# Nanobody variants against levodione reductase

Target, levodione reductase: MVDAVVAAAVDAFGGIDVLVNNAGVMDSMSAPLDVTDAEWERVLRINLTAPFLLTRAVLPHLFAAGGGAVVNTASEAALRGSAAGTAYTVSKHGVLGLTRSLSVMYRDQGVRANAIVPGGTITGISTGLEIDREAHGPAVVGRYMVNMGRVSEAEEQAAVIVFLASDAASSINGVVLPVDNGWSAV

Starting nanobody, numbered sequentially along the chain: QLQLVESGGGLVQPGGSLRLSCEASGFVFLLYAMYWYRQAPGKQRELVAFINIMGKTSYADSVKGRFTISRDNAKNTVYLQMNSLRPEDTAIYYCVTSELRSLEVLEYWGKGTPVTVSS

Co-folded model of the target and the binder:
């Protein structure tokens, strides 16, 4: 399905020179013992496997265009164990691995791959997920939320993504860039 | 909730011009590529114009040189300037965007704005 959708887009409009992997889902904030197999599989599939599959499908089109840019949205949880539950944290650490592999493997083909690390960000997506604040994971993570600081607007994250995708960032490749109002500095 | 609202359609004589607008809400507009599609009566929908997040544009051969897509990220609005209109351009014009969610491509369509080119 992903390959067919990419091929149809290329046929309609020519090449592809930018990919932004920005979709993701939160977990229930569960500690390892409490992570269900269903939660583990779903979170890794959406947050890590899907970006990989889409990137693999797009890479030949980036090569045909003479290069291009990939920007991956990670999370503070990609740098810390204290920012989310176990499945989410693992998935976002994996996105950094994907980013760095891309940047090294294809820089000679003109591909730049970078990741942003958002901190607290105002989105419309967090509703409907219930967190059991008495459970071990939420209780542990909650103790470190004092370090988060100001919550960003989604447009603040978007501006950095667009910059990294642009030719203005031509020498930026393989970076892991916190966009977290200093959270990762404490 | 994601919404796309088109405006600016109407009746115009051949050779005339119209400017379509599409106001977007409910998502971070800056990160989305935007499309104009059209559908004439009894015909399949066709892609007319495309603009990506970097401002790069592409056009169907039938409208190239006559239509211009643009975006105003501060106003969350995409435009289609249609010049030198022909009777063949008569259609309902739709503002469209898409995203990949859960390994599925999700398309979001406006309600459309009718354009009639007639003497």
């Amino acid at each position: 399905m992903v390959d067919a959708v990419v091929a149809a887009a290329v046929d309609a409009f020519g090449g592809i020179d930018v990919l932004v992997n920005n979709a993701g889902v939160m977990d229930s904030m569960s500690a390892p013992l409490d992570v269900t197999d269903a939660e583990w599989e779903r979170v890794l599939r959406i947050n890590l496997t899907a970006p990989f599959l889409l990137t693999r499908a797009v890479l030949p089109h980036l090569f045909a265009a003479g290069g291009g840019a990939v920007v991956n949205t990670a999370s503070e949880a990609a740098l810390r164990g204290s920012a989310a539950g176990t499945a989410y944290t693992v998935s976002k650490h994996g996105v950094l691995g994907l980013t760095r592999s891309l940047s090294v493997m294809y820089r000679d083909q003109g591909v730049r791959a970078n990741a942003i690390v958002p901190g607290g960000t105002i989105t419309g997506i967090s509703t409907g997920l219930e967190i059991d604040r008495e459970a071990h994971g939420p209780a542990v993570v909650g103790r470190y939320m004092v370090n988060m600081g100001r919550v960003s607007e989604a447009e603040e994250q978007a501006a950095v993504i667009v910059f990294l995708a642009s030719d203005a960032a031509s020498s930026i490749n393989g970076v892991v860039l916190p966009v977290d109002n200093g959270w990762s500095a404490v | 909730q994601l919404q796309l609202v088109e405006s600016g359609g109407g009746l115009v004589q051949p050779g005339g011009s119209l400017r379509l607008s599409c106001e977007a809400s409910g998502f971070v507009f800056l990160l989305y590529a935007m499309y104009w599609y059209r559908q004439a009566p009894g015909k399949q929908r066709e892609l007319v114009a495309f603009i990506n997040i970097m401002g790069k544009t592409s056009y169907a051969d039938s409208v190239k040189g006559r239509f211009t897509i643009s975006r105003d990220n501060a106003k969350n609005t995409v435009y289609l300037q249609m010049n030198s209109l022909r009777p063949e351009d008569t259609a309902i014009y739709y503002c469209v965007t898409s995203e990949l969610r859960s390994l599925e491509v999700l398309e979001y369509w406006g309600k459309g704005t009718p354009v009639t080119v007639s003497s």

Every structure and effect described here comes from a computed prediction of the interface, not from measurement.

1. What does V28I in the binder's CDR1 do? Predicted binding is about the same, so the starting design remains the parent, the best design so far. Valine grazes target A154, E155 and A158, while the larger isoleucine rests against A154. The pose also shifts and binder V105 leaves target V5, so one contact may simply be traded for another.

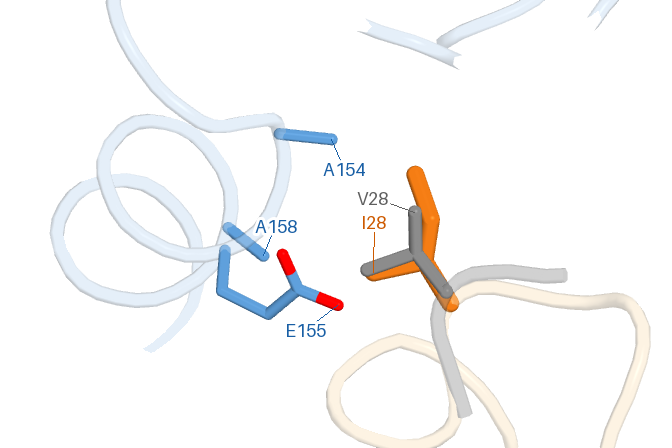
V28I beside target A154, E155 and A158, with the old side chain in gray, the new one in orange and the target's residues in blue. These views use one predicted model apiece and draw its polar contacts as dashes; the text counts only contacts that most of the models share.

2. How does L31F, also in CDR1, fare? It is predicted to impair binding and is dropped. Leucine lies against A158 and I161 on a target helix. The candidate cannot be placed reliably on the target, so its contacts are unknown, but a rigid aromatic ring may fit this spot poorly.

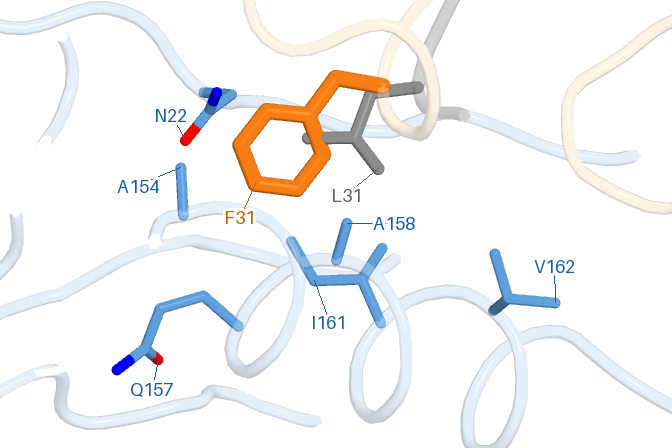
L31F with target N22, A154, Q157, A158, I161 and V162.

3. What if CDR1 takes V28T and L30I together? The candidate comes out behind in the prediction, and the parent stays. Binder V28 only skims the target helix, whereas L30 sits against its A158 and V162. With two changes and no dependable pose, neither can be singled out as the cause.

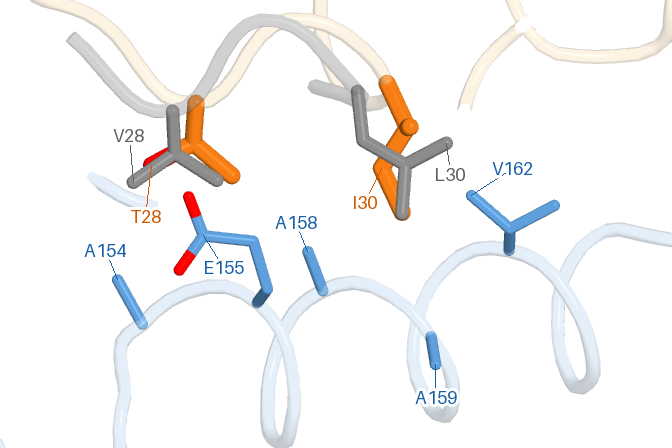
V28T and L30I with target A154, E155, A158, A159 and V162.

4. What happens when L30I is paired with S58G in CDR2? The prediction is about level, and neither change is kept. Isoleucine preserves leucine's contacts with target A158 and V162, while glycine gives up serine's contact with target F13. The pose shifts: binder Y32 replaces V105 against target V5, binder M54 moves from target V162 to V18, and binder L103 leaves target A50. These gains and losses may cancel.

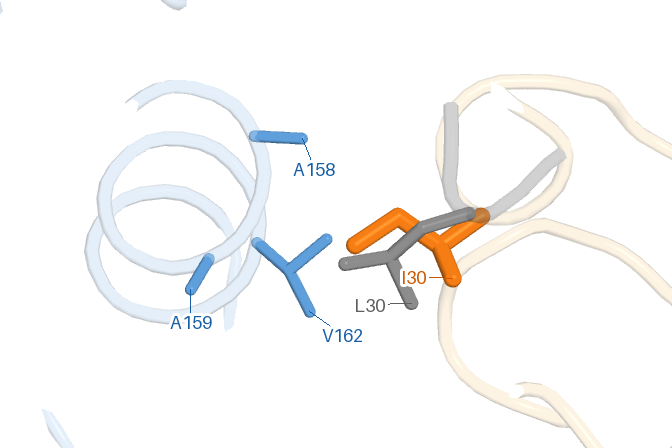
L30I with target A158, A159 and V162.

5. What comes of K56Q in CDR2 with L103I in CDR3? This candidate is less likely to bind, by the model, and is set aside. In the parent, K56 forms a salt bridge with target D17 and L103 touches target A50. Neutral glutamine cannot supply that charge pairing, a plausible cost, but the new pose is uncertain and the isoleucine could also matter.

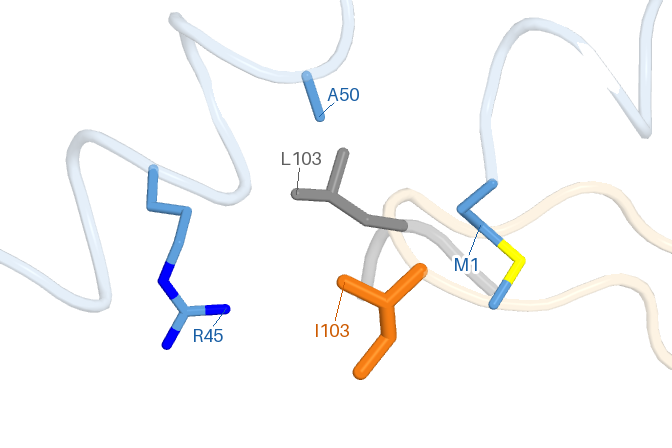
L103I with target M1, R45 and A50.

6. How does CDR1 respond to L31P? The change is predicted to impair binding, so leucine stays. No trustworthy pose emerges. Proline restricts the backbone and lacks leucine's reach toward target A158 and I161. Since phenylalanine also falls behind, this site seems to need a particular shape as well as a nonpolar side chain.

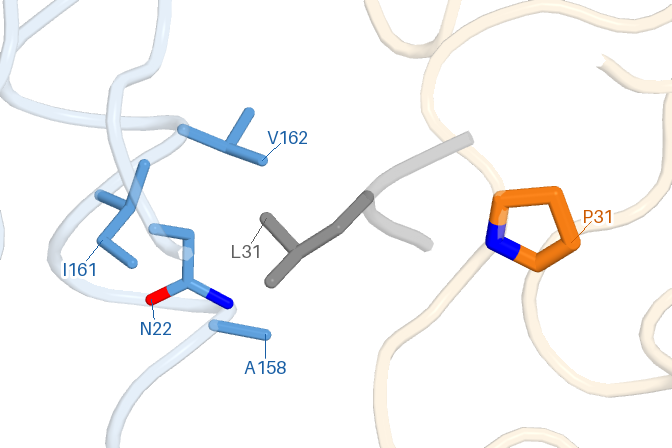
L31P laid onto the parent's pose, with target N22, A158, I161 and V162.

7. What about L30T in CDR1 with L103V in CDR3? The pair comes out behind in the prediction and is discarded. Both changes shorten leucines that meet nonpolar target residues, A158 and V162 for the first and A50 for the second. Lost hydrophobic contact is a reasonable guess, though there is no reliable pose to confirm it or divide the blame.

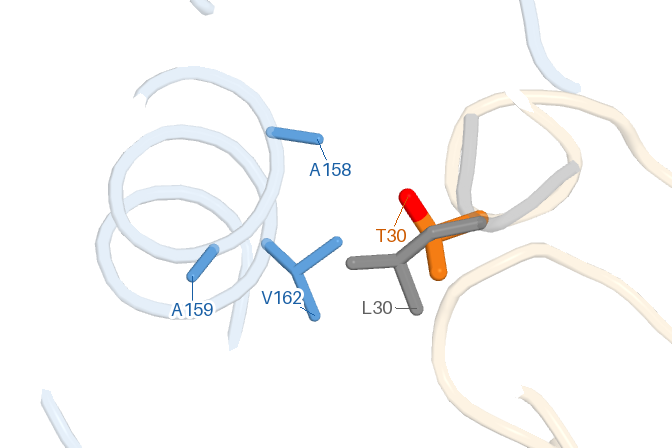
L30T with target A158, A159 and V162.

8. What is the effect of I53W in CDR2? By the model, the nanobody is less likely to bind, and the parent stands. Isoleucine only brushes target V18, V20 and V162. The candidate's placement is unresolved, but a light contact need not mean spare room, and tryptophan may be too bulky.

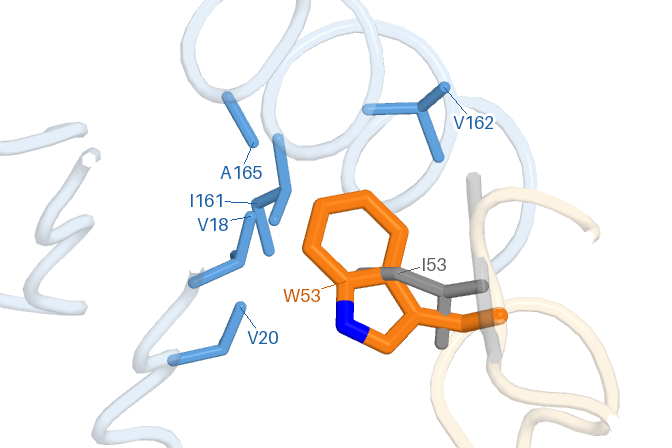
I53W with target V18, V20, I161, V162 and A165.

9. Where do Y35S in CDR1 and S102D in CDR3 lead? Together they are predicted to improve binding, and the candidate becomes the parent. Tyrosine lies against target F13 and the original S102 grazes target I46, yet neither replacement holds a steady contact, and binder L103 loses target A50. These contacts do not explain the gain.

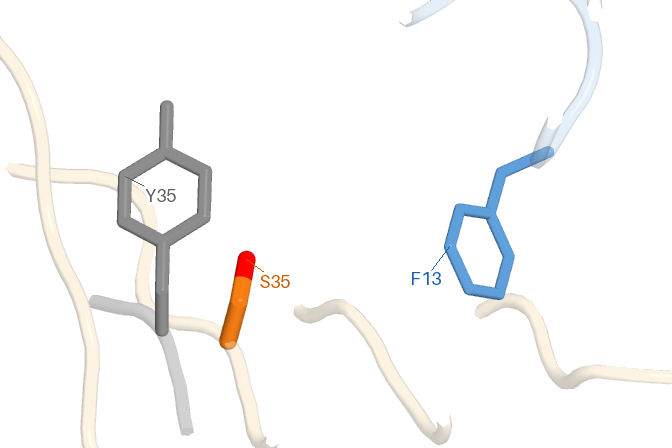
Y35S with target F13.

10. Does L100I in CDR3 make a difference? It comes out ahead in the prediction and is carried forward. Both side chains rest on L54 in a target helix, but with isoleucine, binder L103 regains target A50. Branching closer to the backbone may help seat the loop on this nonpolar surface.

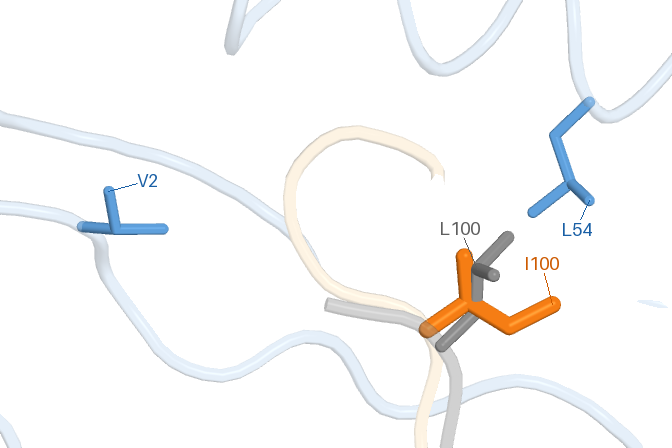
L100I with target V2 and L54.

11. How do A33Y in CDR1 and F50V in CDR2 work out? They are predicted to impair binding, and both are left behind. Tyrosine reaches target F13, where alanine has no stable contact, and valine still touches F13 as phenylalanine does. The pose shifts, bringing binder M54 onto target V162. The added contacts may not make up for losing the F50 ring, or the tyrosine may crowd the site.

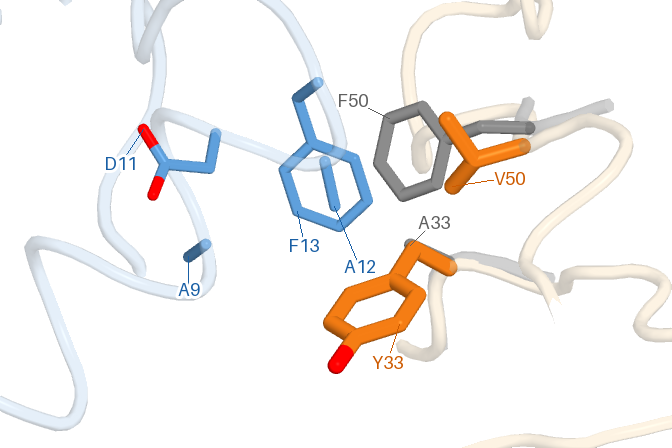
A33Y and F50V with target A9, D11, A12 and F13.

12. What follows from M54L in CDR2? The candidate is more likely to bind, by the model, and takes over as parent. Leucine keeps methionine's contacts with target A165 and S166 and adds V18 on a target strand. Its branched, less flexible side chain probably fills this largely nonpolar patch more snugly.

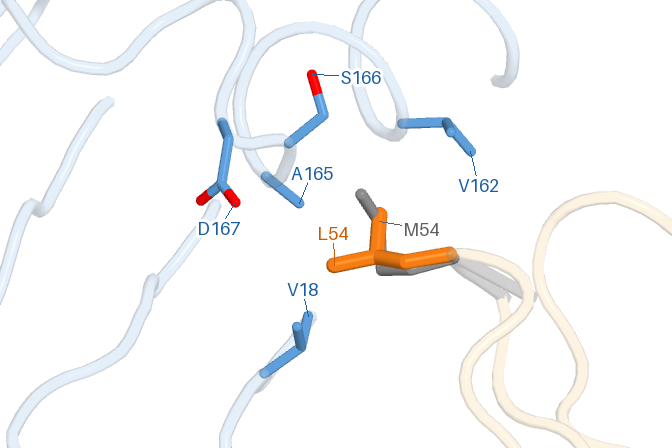
M54L with target V18, V162, A165, S166 and D167.

13. What if S35Y restores the CDR1 tyrosine? Predicted binding hardly moves, so serine stays. Tyrosine lies against target F13, which serine only skims, but the fuller contact brings no evident benefit. This suggests that S102D drives the gain in candidate 9, although the parent has changed since then.

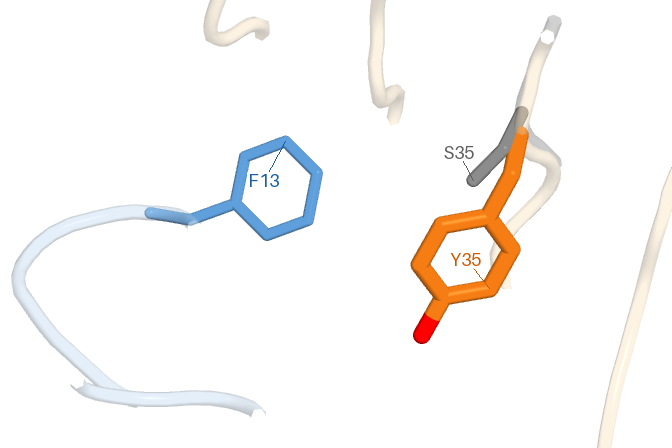
S35Y with target F13.

14. What do S58G in CDR2 and V105L in CDR3 do together? They come out ahead in the prediction, and both join the parent. Glycine loses serine's faint contact with target F13, and leucine touches target V5 more lightly than valine does. The contacts offer no reason for the improvement, and neither change is tested alone.

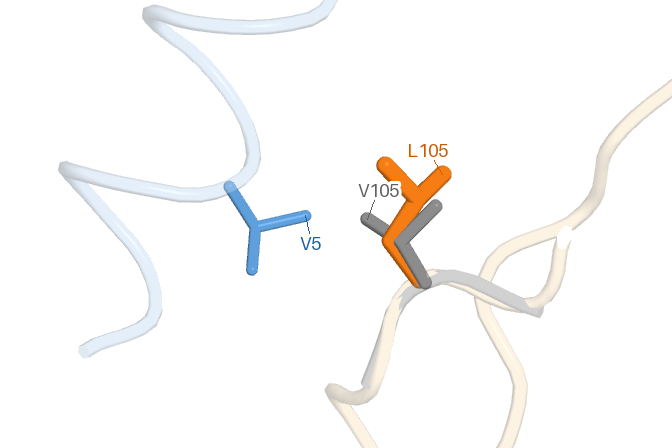
V105L with target V5.

15. How does the CDR1 pair V28T and S35Y compare? It is about as likely to bind as the parent, by the model, and is not adopted. Threonine brushes target A154 and A158 but loses valine's slight contact with E155. Serine grazes target F13, while tyrosine here has no lasting contact. Both positions appear tolerant. As V28T and L30I each occur in a level candidate, the setback in candidate 3 may depend on their combination or on the surrounding sequence.

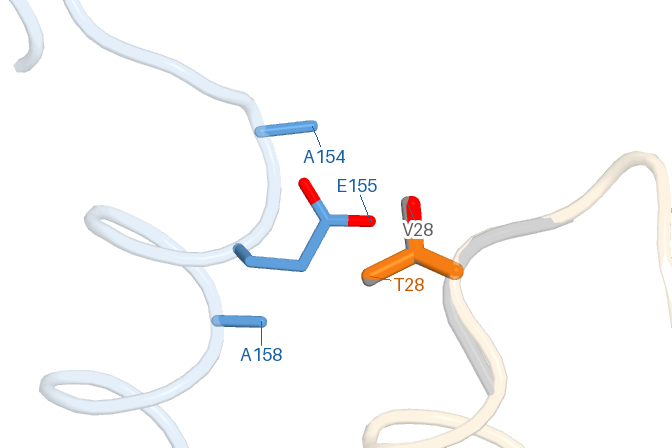
V28T with target A154, E155 and A158.

The best design is candidate 14, which carries Y35S, M54L, S58G, L100I, S102D and V105L. It comes out far ahead of the starting nanobody in the prediction, with a confidently modelled interface.

Its sequence: QLQLVESGGGLVQPGGSLRLSCEASGFVFLLYAMSWYRQAPGKQRELVAFINILGKTGYADSVKGRFTISRDNAKNTVYLQMNSLRPEDTAIYYCVTSEIRDLELLEYWGKGTPVTVSS

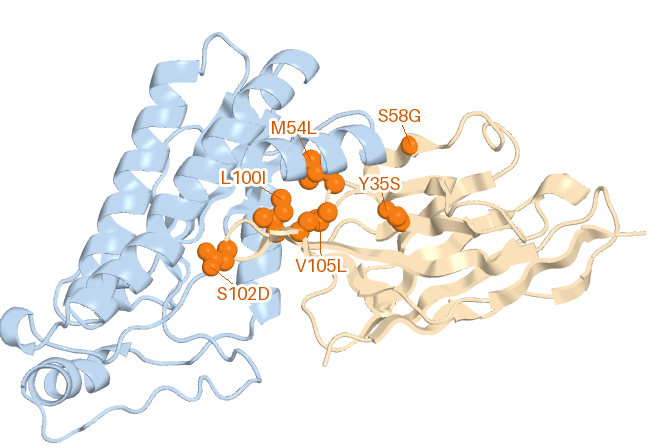
The whole final complex, with the target in pale blue, the binder in pale orange and the side chains that differ from the start as orange spheres.

What does this target want from a binder? The predictions favor medium-sized aliphatic side chains against its nonpolar surface. In CDR1, L30 covers target A158, A159 and V162, and L31 covers target A158 and I161. In CDR2, I53 meets target V18, and leucine is preferred to methionine at position 54, against target V18, A165 and S166. In CDR3, isoleucine is preferred to leucine at position 100, against target V5 and L54, while binder L103 spans target V2, A50, L53 and L54. Binder F50 sets an aromatic ring against target F13, and framework L47 rests on target A12.

The favored design also pairs with two target charges. Target D17 takes a salt bridge from binder K56 and a hydrogen bond from binder N52, and target R45 forms a salt bridge with binder D102, a contact not seen when that aspartate first appears.

Binder positions 28 and 35 allow some latitude. The predictions argue against phenylalanine or proline at 31 and tryptophan at 53. Less certainly, because the changes come in pairs, they disfavor shortening L30, F50 or L103, removing the charge of K56, and placing tyrosine at 33 or isoleucine at 103.